# Tuning an antibody against a peptidase A2 domain protein

The target is a peptidase A2 domain-containing protein from Chloroflexota.

Target sequence: MPNYDAERFDPPAPFAQLSLRHPINRQRTTNVFMLLDSGADATLIPRKALSSLELEVDASQVYELLAFDGTVSYAFPVQPDLIFLNRVFHGRYLVIEAEWGVFGRDILDFVPVVLNGPALTWHEFRQTS

Starting antibody Fv, heavy (HC) and light (LC) chains, each numbered sequentially: VH: EVQLLESGGDLIQPGGSLRLSCAASGVTISDHYMSWVRQAPGKGLEWVSIIYTSGSTTYADSVKGRFTISRDNSKNTLYLQMHSLRAEDTAVYYCARIYFFDNREVWGKGTTVTVSS VL: DIVMTQSPSFLSASVGDRVTITCRASQGIESILAWYQQKPGKAPKLLIQAASDLLSGVPSRFSGSGSGTEFTLTISSLQPEDFATYYCQQEYSSPDTFGQGTKVEIK

A model of the two together, with the target as the first chain:
Amino acid sequence: MPNYDAERFDPPAPFAQLSLRHPINRQRTTNVFMLLDSGADATLIPRKALSSLELEVDASQVYELLAFDGTVSYAFPVQPDLIFLNRVFHGRYLVIEAEWGVFGRDILDFVPVVLNGPALTWHEFRQTS
Amino acid sequence: EVQLLESGGDLIQPGGSLRLSCAASGVTISDHYMSWVRQAPGKGLEWVSIIYTSGSTTYADSVKGRFTISRDNSKNTLYLQMHSLRAEDTAVYYCARIYFFDNREVWGKGTTVTVSS
Amino acid sequence: DIVMTQSPSFLSASVGDRVTITCRASQGIESILAWYQQKPGKAPKLLIQAASDLLSGVPSRFSGSGSGTEFTLTISSLQPEDFATYYCQQEYSSPDTFGQGTKVEIK
């Protein structure tokens, strides 16, 4: 079971590792870290994770990101494949200037997870019957 | 409910041209990777072409230079323009939405292209 | 291109039988493998993704396993509606490729 991350977060937070992939040539970058955040509408990708993939953002569109405290920032969309739990997600995500990304409800609504705060672990819920 | 409906399949002579259409309902096709997949009589499935959400396209080597995938977002319709048709292109052609996690892929019922002299 | 080879190509079975179909990839594809079911005159239907993940609405008698180069589809108790052709497919490397199919017929 993946552990919560206690080095970047106090208190510890559920933190996932995944790969990104160029959708056409399938070139992959690994060790992309994402906060599991059911409070976020959209999945946010750190620009650093995209640097080796030569993917272009859609600069013709800009999105406003509103933090809970009302702070505003801006992001451009990008369309990598996300490889998480051996599943390939084909979506449209937003690029941010941050060290790690955020898994939003656009992904989490389709991947049932169990957050076990007392154990500081999380895992995918898999119904066996 | 998402539905895909192909049309435009016909009997045509080698070297001819056809345009296949795929009318979509219940989904906005520009939000998904869309593809054409074909199946020759008595044979397995073969990917023909993909159009990505960005508008970028890819093709199987067997059709590259002869086939063009496109979409018209205002009509919510996917197209496959086929030129220089060969007997080997004889198949049922399916329009498909490439899956998104927890959404099943959606396939049309297919349209038949027969290339025969 | 990654070649996907299915075994057997044909399988004759009775209702209630346990059926196993194998799929071999010409190189490692991790678990980025799907299984499709196709009935005559119908479009293919996705059953399993990520080697073992059943899609919603797929009966629990279907299961998938494997990683790397060796994969299996198992039907624990074959039902009349399961007589069809089954295809494996990889999405690990471009282009996506299918196995040649396994036809499951009534004995």

Every structure and outcome here reflects a computer model's reading of the interface rather than an experiment.

## The heavy-chain loops

What happens with arginine in place of HC Tyr52 and lysine in place of HC Ser56, both in CDR-H2, plus glycine in place of LC Ser94 in CDR-L3? Predicted affinity decreases sharply. In the starting design, our template, HC Tyr52 rests against the target's Pro23 and Ile24, HC Ser56 grazes Ile24, and LC Ser94 meets the target's Arg26. The mutant has no reliable pose, so the cause is unclear.

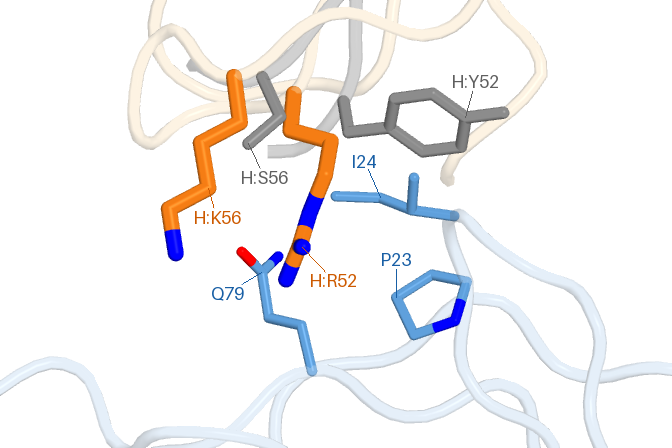
Arginine and lysine in place of HC Tyr52 and Ser56 near Pro23, Ile24 and Gln79, with old side chains gray, new ones orange and target residues blue. Only one of the repeated predictions is pictured each time, with dashes for its possible hydrogen bonds; some don't hold up in repeat predictions, and the text doesn't count them.

How about glutamine in place of HC Tyr52, with glutamate in place of HC Tyr99 and threonine in place of HC Asp102 in CDR-H3? This mutant scores far below the template. It removes rings beside the target's Pro23 and His90 and alters a contact with its Phe110, but the model cannot place it with confidence.

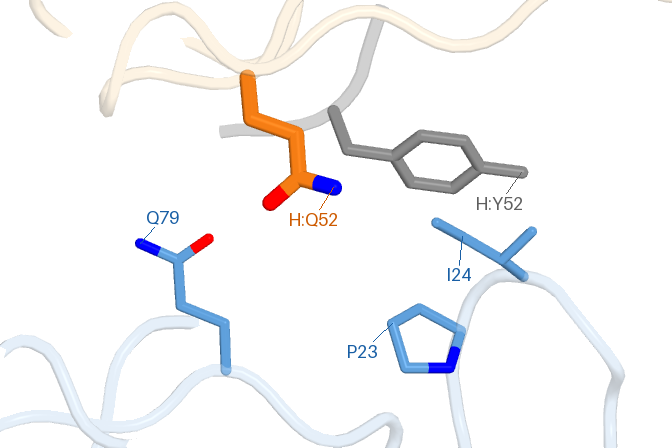
Glutamine in place of HC Tyr52, laid onto the template's pose beside Pro23, Ile24 and Gln79.

And arginine in place of HC Tyr52, tryptophan in place of HC Phe101 in CDR-H3, and glycine in place of LC Asp96 in CDR-L3? The combination is expected to hurt. The arginine still covers Pro23 and Ile24 and hydrogen-bonds to the Pro23 backbone. However, the tryptophan leaves Phe110 for the target's Arg87, and the glycine forfeits a salt bridge to Arg26. Either change could contribute.

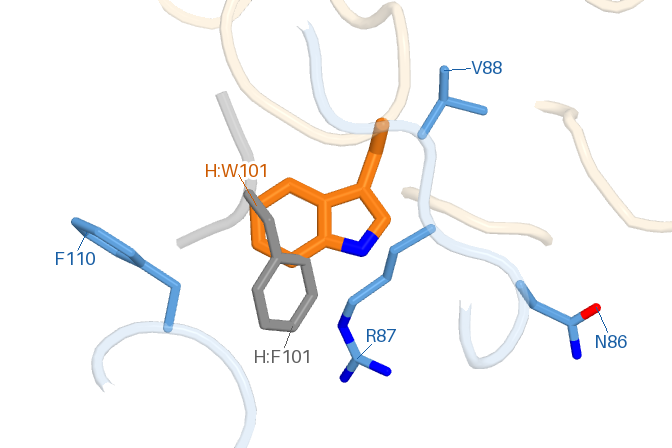
Tryptophan in place of HC Phe101 near Asn86, Arg87, Val88 and Phe110, with the old binder laid onto the new pose.

What about serine in place of HC Ile98 and phenylalanine in place of HC Asp102, both in CDR-H3, with valine in place of LC Ser94? They are expected to reduce affinity greatly. The original residues touch His90 (faintly), Phe110 and Arg26, respectively. A new ring beside Phe110 sounds attractive, but no dependable pose emerges to explain the result.

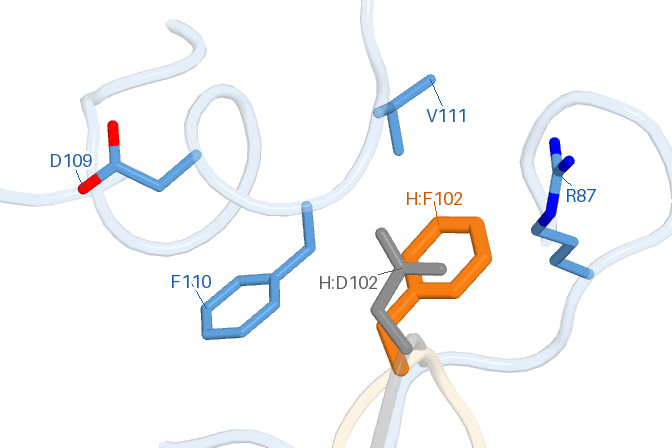
Phenylalanine in place of HC Asp102 near Arg87, Asp109, Phe110 and Val111.

What follows from serine in place of HC Tyr33 in CDR-H1 and leucine in place of HC Phe101? Predicted affinity hardly moves, and the template stays. The serine gives up packing on Pro23 and His90 and only brushes the target's Gln79. The leucine keeps Phe110 and adds the target's Asp106, suggesting this spot needs no aromatic ring.

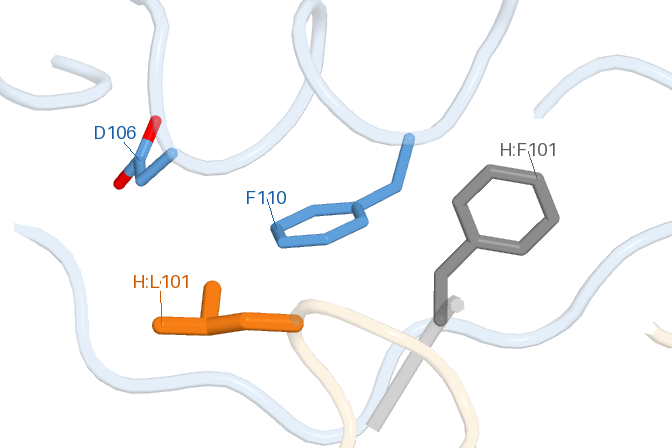
Leucine in place of HC Phe101 beside Asp106 and Phe110, with the old binder laid onto the new pose.

## Around His90 and the target's arginines

Does tyrosine in place of HC Phe100 in CDR-H3, with aspartate in place of LC Glu91 in CDR-L3, change anything? The mutant scores level with the template and is not kept. The tyrosine firms up a faint contact with His90. The shorter acid loses glutamate's packing on the target's Val88 and its hydrogen bond to His90, but keeps the salt bridge to the target's Arg21 and adds one to Arg26. Gains and losses may cancel.

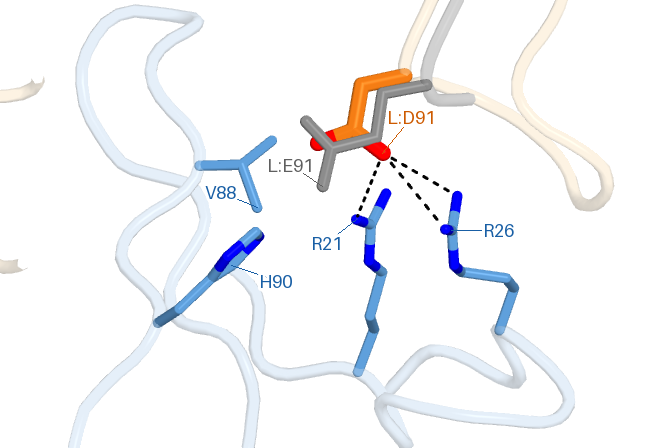
Aspartate in place of LC Glu91 among Arg21, Arg26, Val88 and His90.

What comes of lysine in place of HC Ile98, plus glycine in place of LC Ser93 and glutamine in place of LC Ser94 in CDR-L3? Predicted affinity increases, and this becomes the template. The lysine packs against His90, which isoleucine scarcely reached, and HC Tyr99 gains a backbone hydrogen bond there. The glycine turns a glancing contact with Arg26 into a backbone hydrogen bond, while the glutamine trades Arg26 packing for a bond to the Ile24 backbone. These bonds plausibly help, though no mutation can be credited alone.

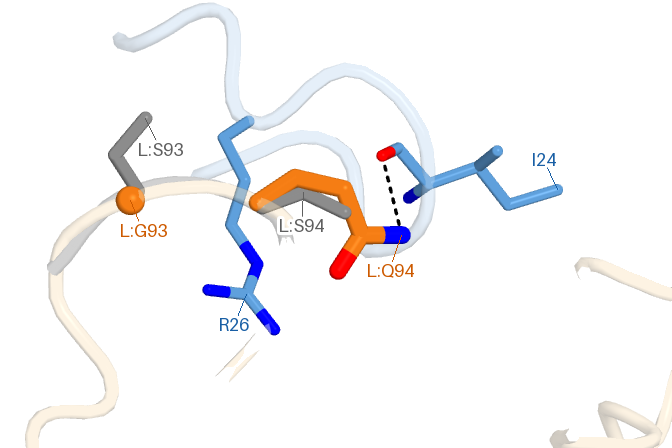
Glutamine in place of LC Ser94 and glycine in place of LC Ser93 beside Ile24 and Arg26.

How does the interface take glycine in place of LC Ile32 in CDR-L1 and glutamate in place of LC Asp53 in CDR-L2? The pair is expected to hurt badly. In the template, the isoleucine leans on the target's Ile83, and the aspartate pairs with its Arg87 and Arg126, close to the like-charged Glu124. Lost packing or a misplaced charge could matter, but the mutant's pose is too uncertain to say.

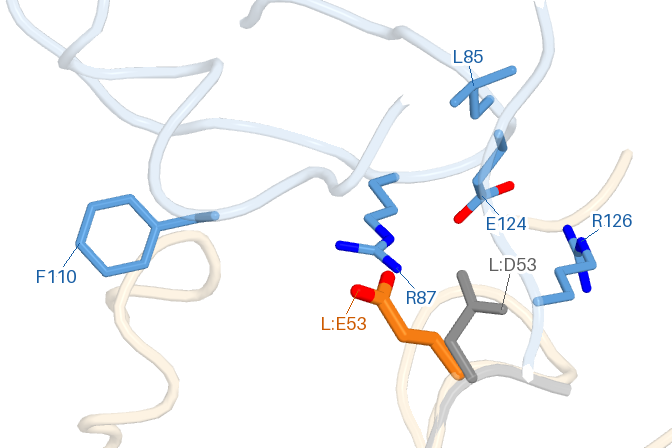
Glutamate in place of LC Asp53, laid onto the template's pose near Leu85, Arg87, Phe110, Glu124 and Arg126.

## The Pro23 loop and its neighbours at the interface

What does aspartate in place of HC Tyr52 do by itself? Predicted affinity decreases steeply. The ring's packing on Pro23 and Ile24 dwindles to a graze of Ile24, and HC Tyr33, Tyr99 and Phe101 lose contacts too. This nonpolar patch probably prefers a broad ring to a small charged group, consistent with the lower scores of the arginine and glutamine mutants.

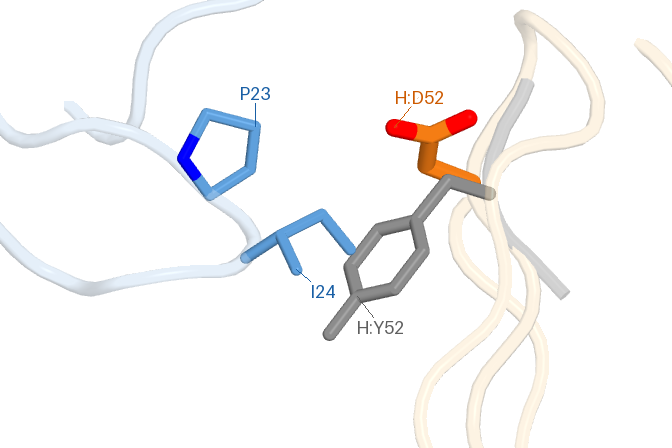
Aspartate in place of HC Tyr52 beside Pro23 and Ile24.

What about phenylalanine in place of HC Asn103 in CDR-H3? Predicted affinity is essentially unchanged, so the template stands. The asparagine hardly reaches Phe110, whereas the ring settles against the target's Arg87 and Phe89. Meanwhile LC Ile32 slips off Ile83, perhaps offsetting the gain.

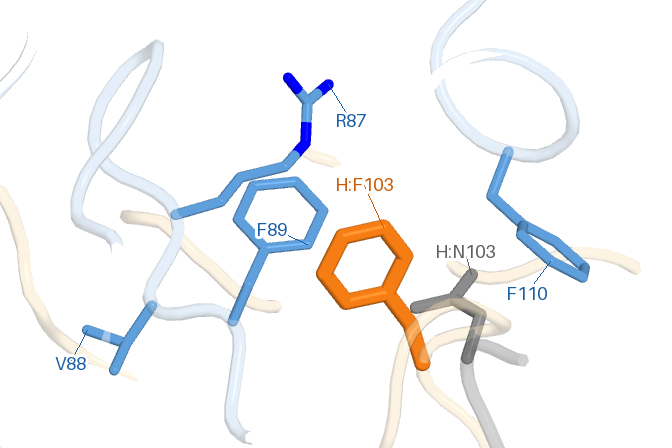
Phenylalanine in place of HC Asn103 near Arg87, Val88, Phe89 and Phe110.

How does arginine in place of HC Thr58 in CDR-H2 fare alongside leucine in place of LC Glu91? It scores well below the template, by a wide margin. Both old and new HC residues merely skim Ile24. The leucine keeps its backbone bonds but loses the Arg21 salt bridge, the His90 hydrogen bond and the Val88 packing. Since the aspartate mutant held level, the missing negative charge is the likelier cause.

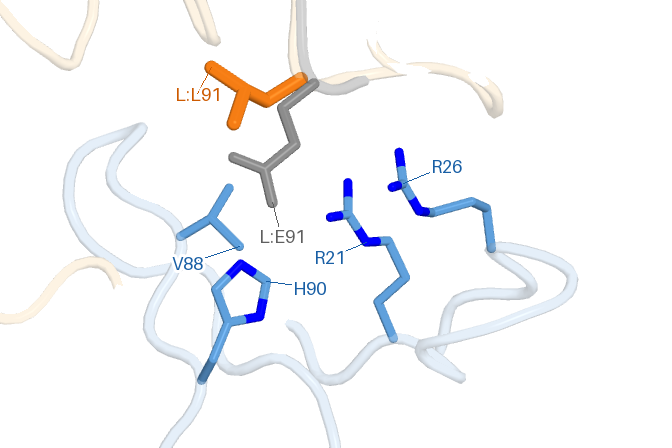
Leucine in place of LC Glu91 among Arg21, Arg26, Val88 and His90.

## The Asn86 loop and the Phe110 helix

What is the effect of glycine in place of LC Ser31 in CDR-L1? It is expected to enhance affinity and joins the template. Serine simply sits against the target's Asn86, while glycine makes a backbone hydrogen bond to it. LC Ile32 now meets Asn86 too, and framework residue LC Gln49 reaches Arg87. Dropping the side chain may let the loop nestle closer.

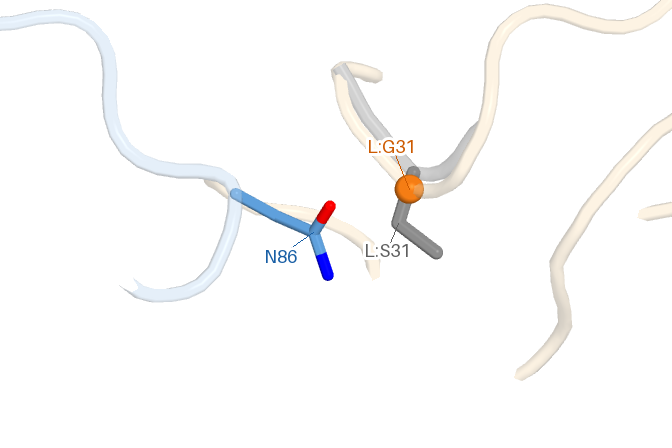
Glycine in place of LC Ser31 beside Asn86.

And methionine in place of HC Phe101, with histidine in place of LC Pro95 in CDR-L3? This mutant scores above the template and replaces it. The phenylalanine had spread over the target's Gly91, Tyr93, Asp106, Ile107 and Phe110, but methionine retains only Asp106 and Phe110. The histidine just grazes Arg26, where proline made no lasting contact, and LC Asp53 loses its bridge to Arg126. These contacts do not explain the gain.

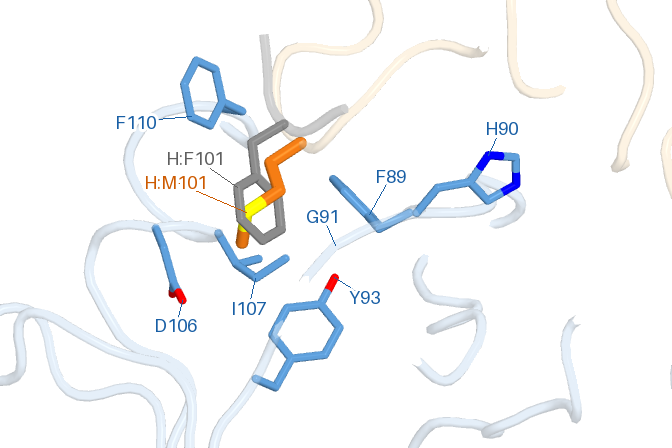
Methionine in place of HC Phe101 near Phe89, His90, Gly91, Tyr93, Asp106, Ile107 and Phe110.

What happens in CDR-L1 with tyrosine in place of LC Glu30 and leucine in place of LC Gly31? A large decrease in affinity is predicted. The tyrosine abandons a salt bridge to the target's Arg28 and only skims Asn86. The leucine swaps the backbone bond to Asn86 for simple packing, and HC Met101 comes off Phe110. Bulky side chains seem to be poor substitutes for these polar links.

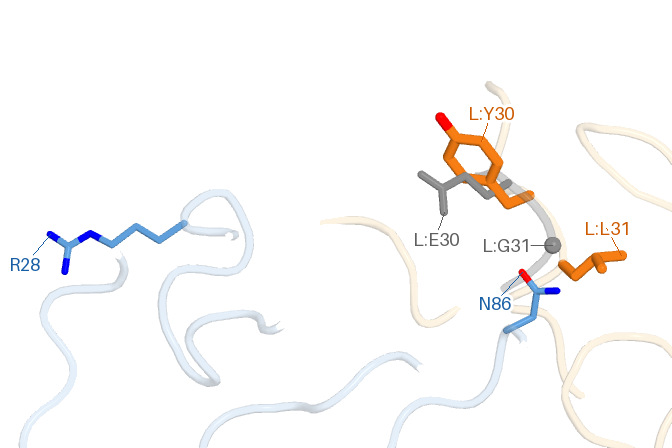
Tyrosine and leucine in place of LC Glu30 and Gly31 near Arg28 and Asn86.

How about valine in place of HC Tyr99, proline in place of HC Asp102 and alanine in place of LC Ile32? Together they are expected to hurt severely. The tyrosine had covered Val88 and His90, the aspartate Phe110, and the isoleucine Asn86. Smaller side chains may leave gaps and proline may strain CDR-H3, but there is no trustworthy pose to check.

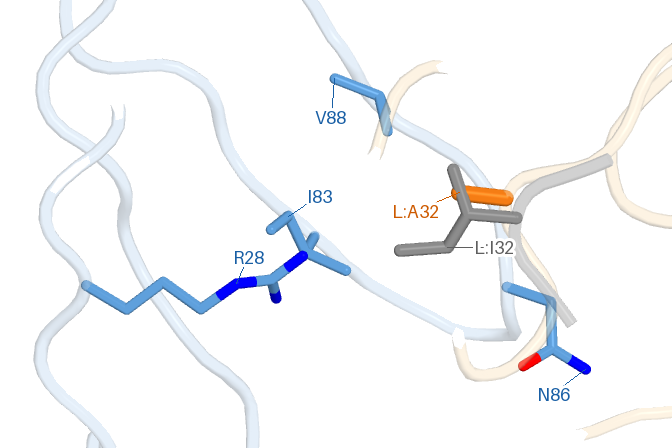
Alanine in place of LC Ile32 near Arg28, Ile83, Asn86 and Val88.

What of asparagine in place of LC Ile32 with leucine in place of LC Glu91? Predicted affinity decreases drastically. The model finds no convincing pose, but the mutant removes both the nonpolar side chain against Asn86 and the charge paired with Arg21, either of which could be responsible.

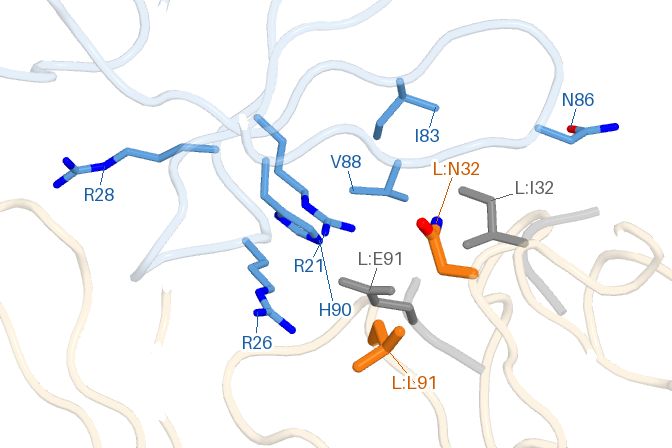
Leucine in place of LC Glu91 and asparagine in place of LC Ile32 near Arg21, Arg26, Arg28, Ile83, Asn86, Val88 and His90.

## What this target wants

The best design carries HC Lys98 and Met101 with LC Gly31, Gly93, Gln94 and His95. It scores far above the starting antibody and has a confidently predicted interface.

Its sequence: VH: EVQLLESGGDLIQPGGSLRLSCAASGVTISDHYMSWVRQAPGKGLEWVSIIYTSGSTTYADSVKGRFTISRDNSKNTLYLQMHSLRAEDTAVYYCARKYFMDNREVWGKGTTVTVSS VL: DIVMTQSPSFLSASVGDRVTITCRASQGIEGILAWYQQKPGKAPKLLIQAASDLLSGVPSRFSGSGSGTEFTLTISSLQPEDFATYYCQQEYGQHDTFGQGTKVEIK

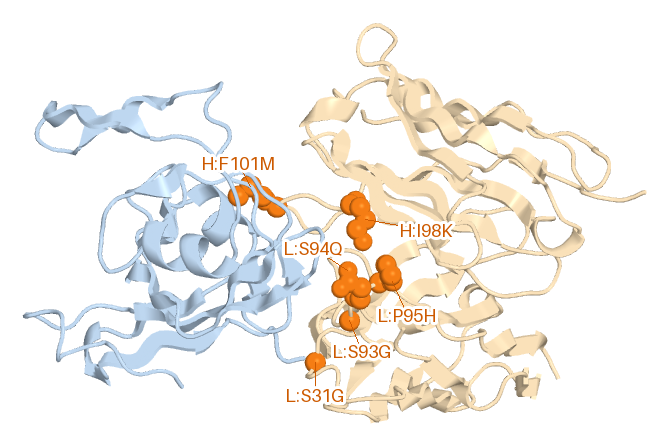
The final complex, with the target pale blue, the binder pale orange and side chains that differ from the start as orange spheres.

The predictions favor acids facing the target's arginines: LC Glu91 at Arg21, LC Asp96 at Arg26, LC Glu30 at Arg28 and LC Asp53 at Arg87. They also favor aromatic cover, with HC Tyr52 on Pro23 and Ile24, and HC Tyr99 and Phe100 around His90. A flexible nonpolar residue at HC 101 appears to suit the Phe110 helix. Glycines at LC 31 and 93 bond through their backbones to Asn86 and Arg26, while LC Gln94 reaches the Ile24 backbone.

The clearest thing to avoid is a small acid at HC 52. The predictions also argue against removing the charge at LC 91, adding bulk at LC 30 and 31, or replacing LC Ile32, HC Tyr99 or HC Asp102, though that evidence comes only from combined mutations.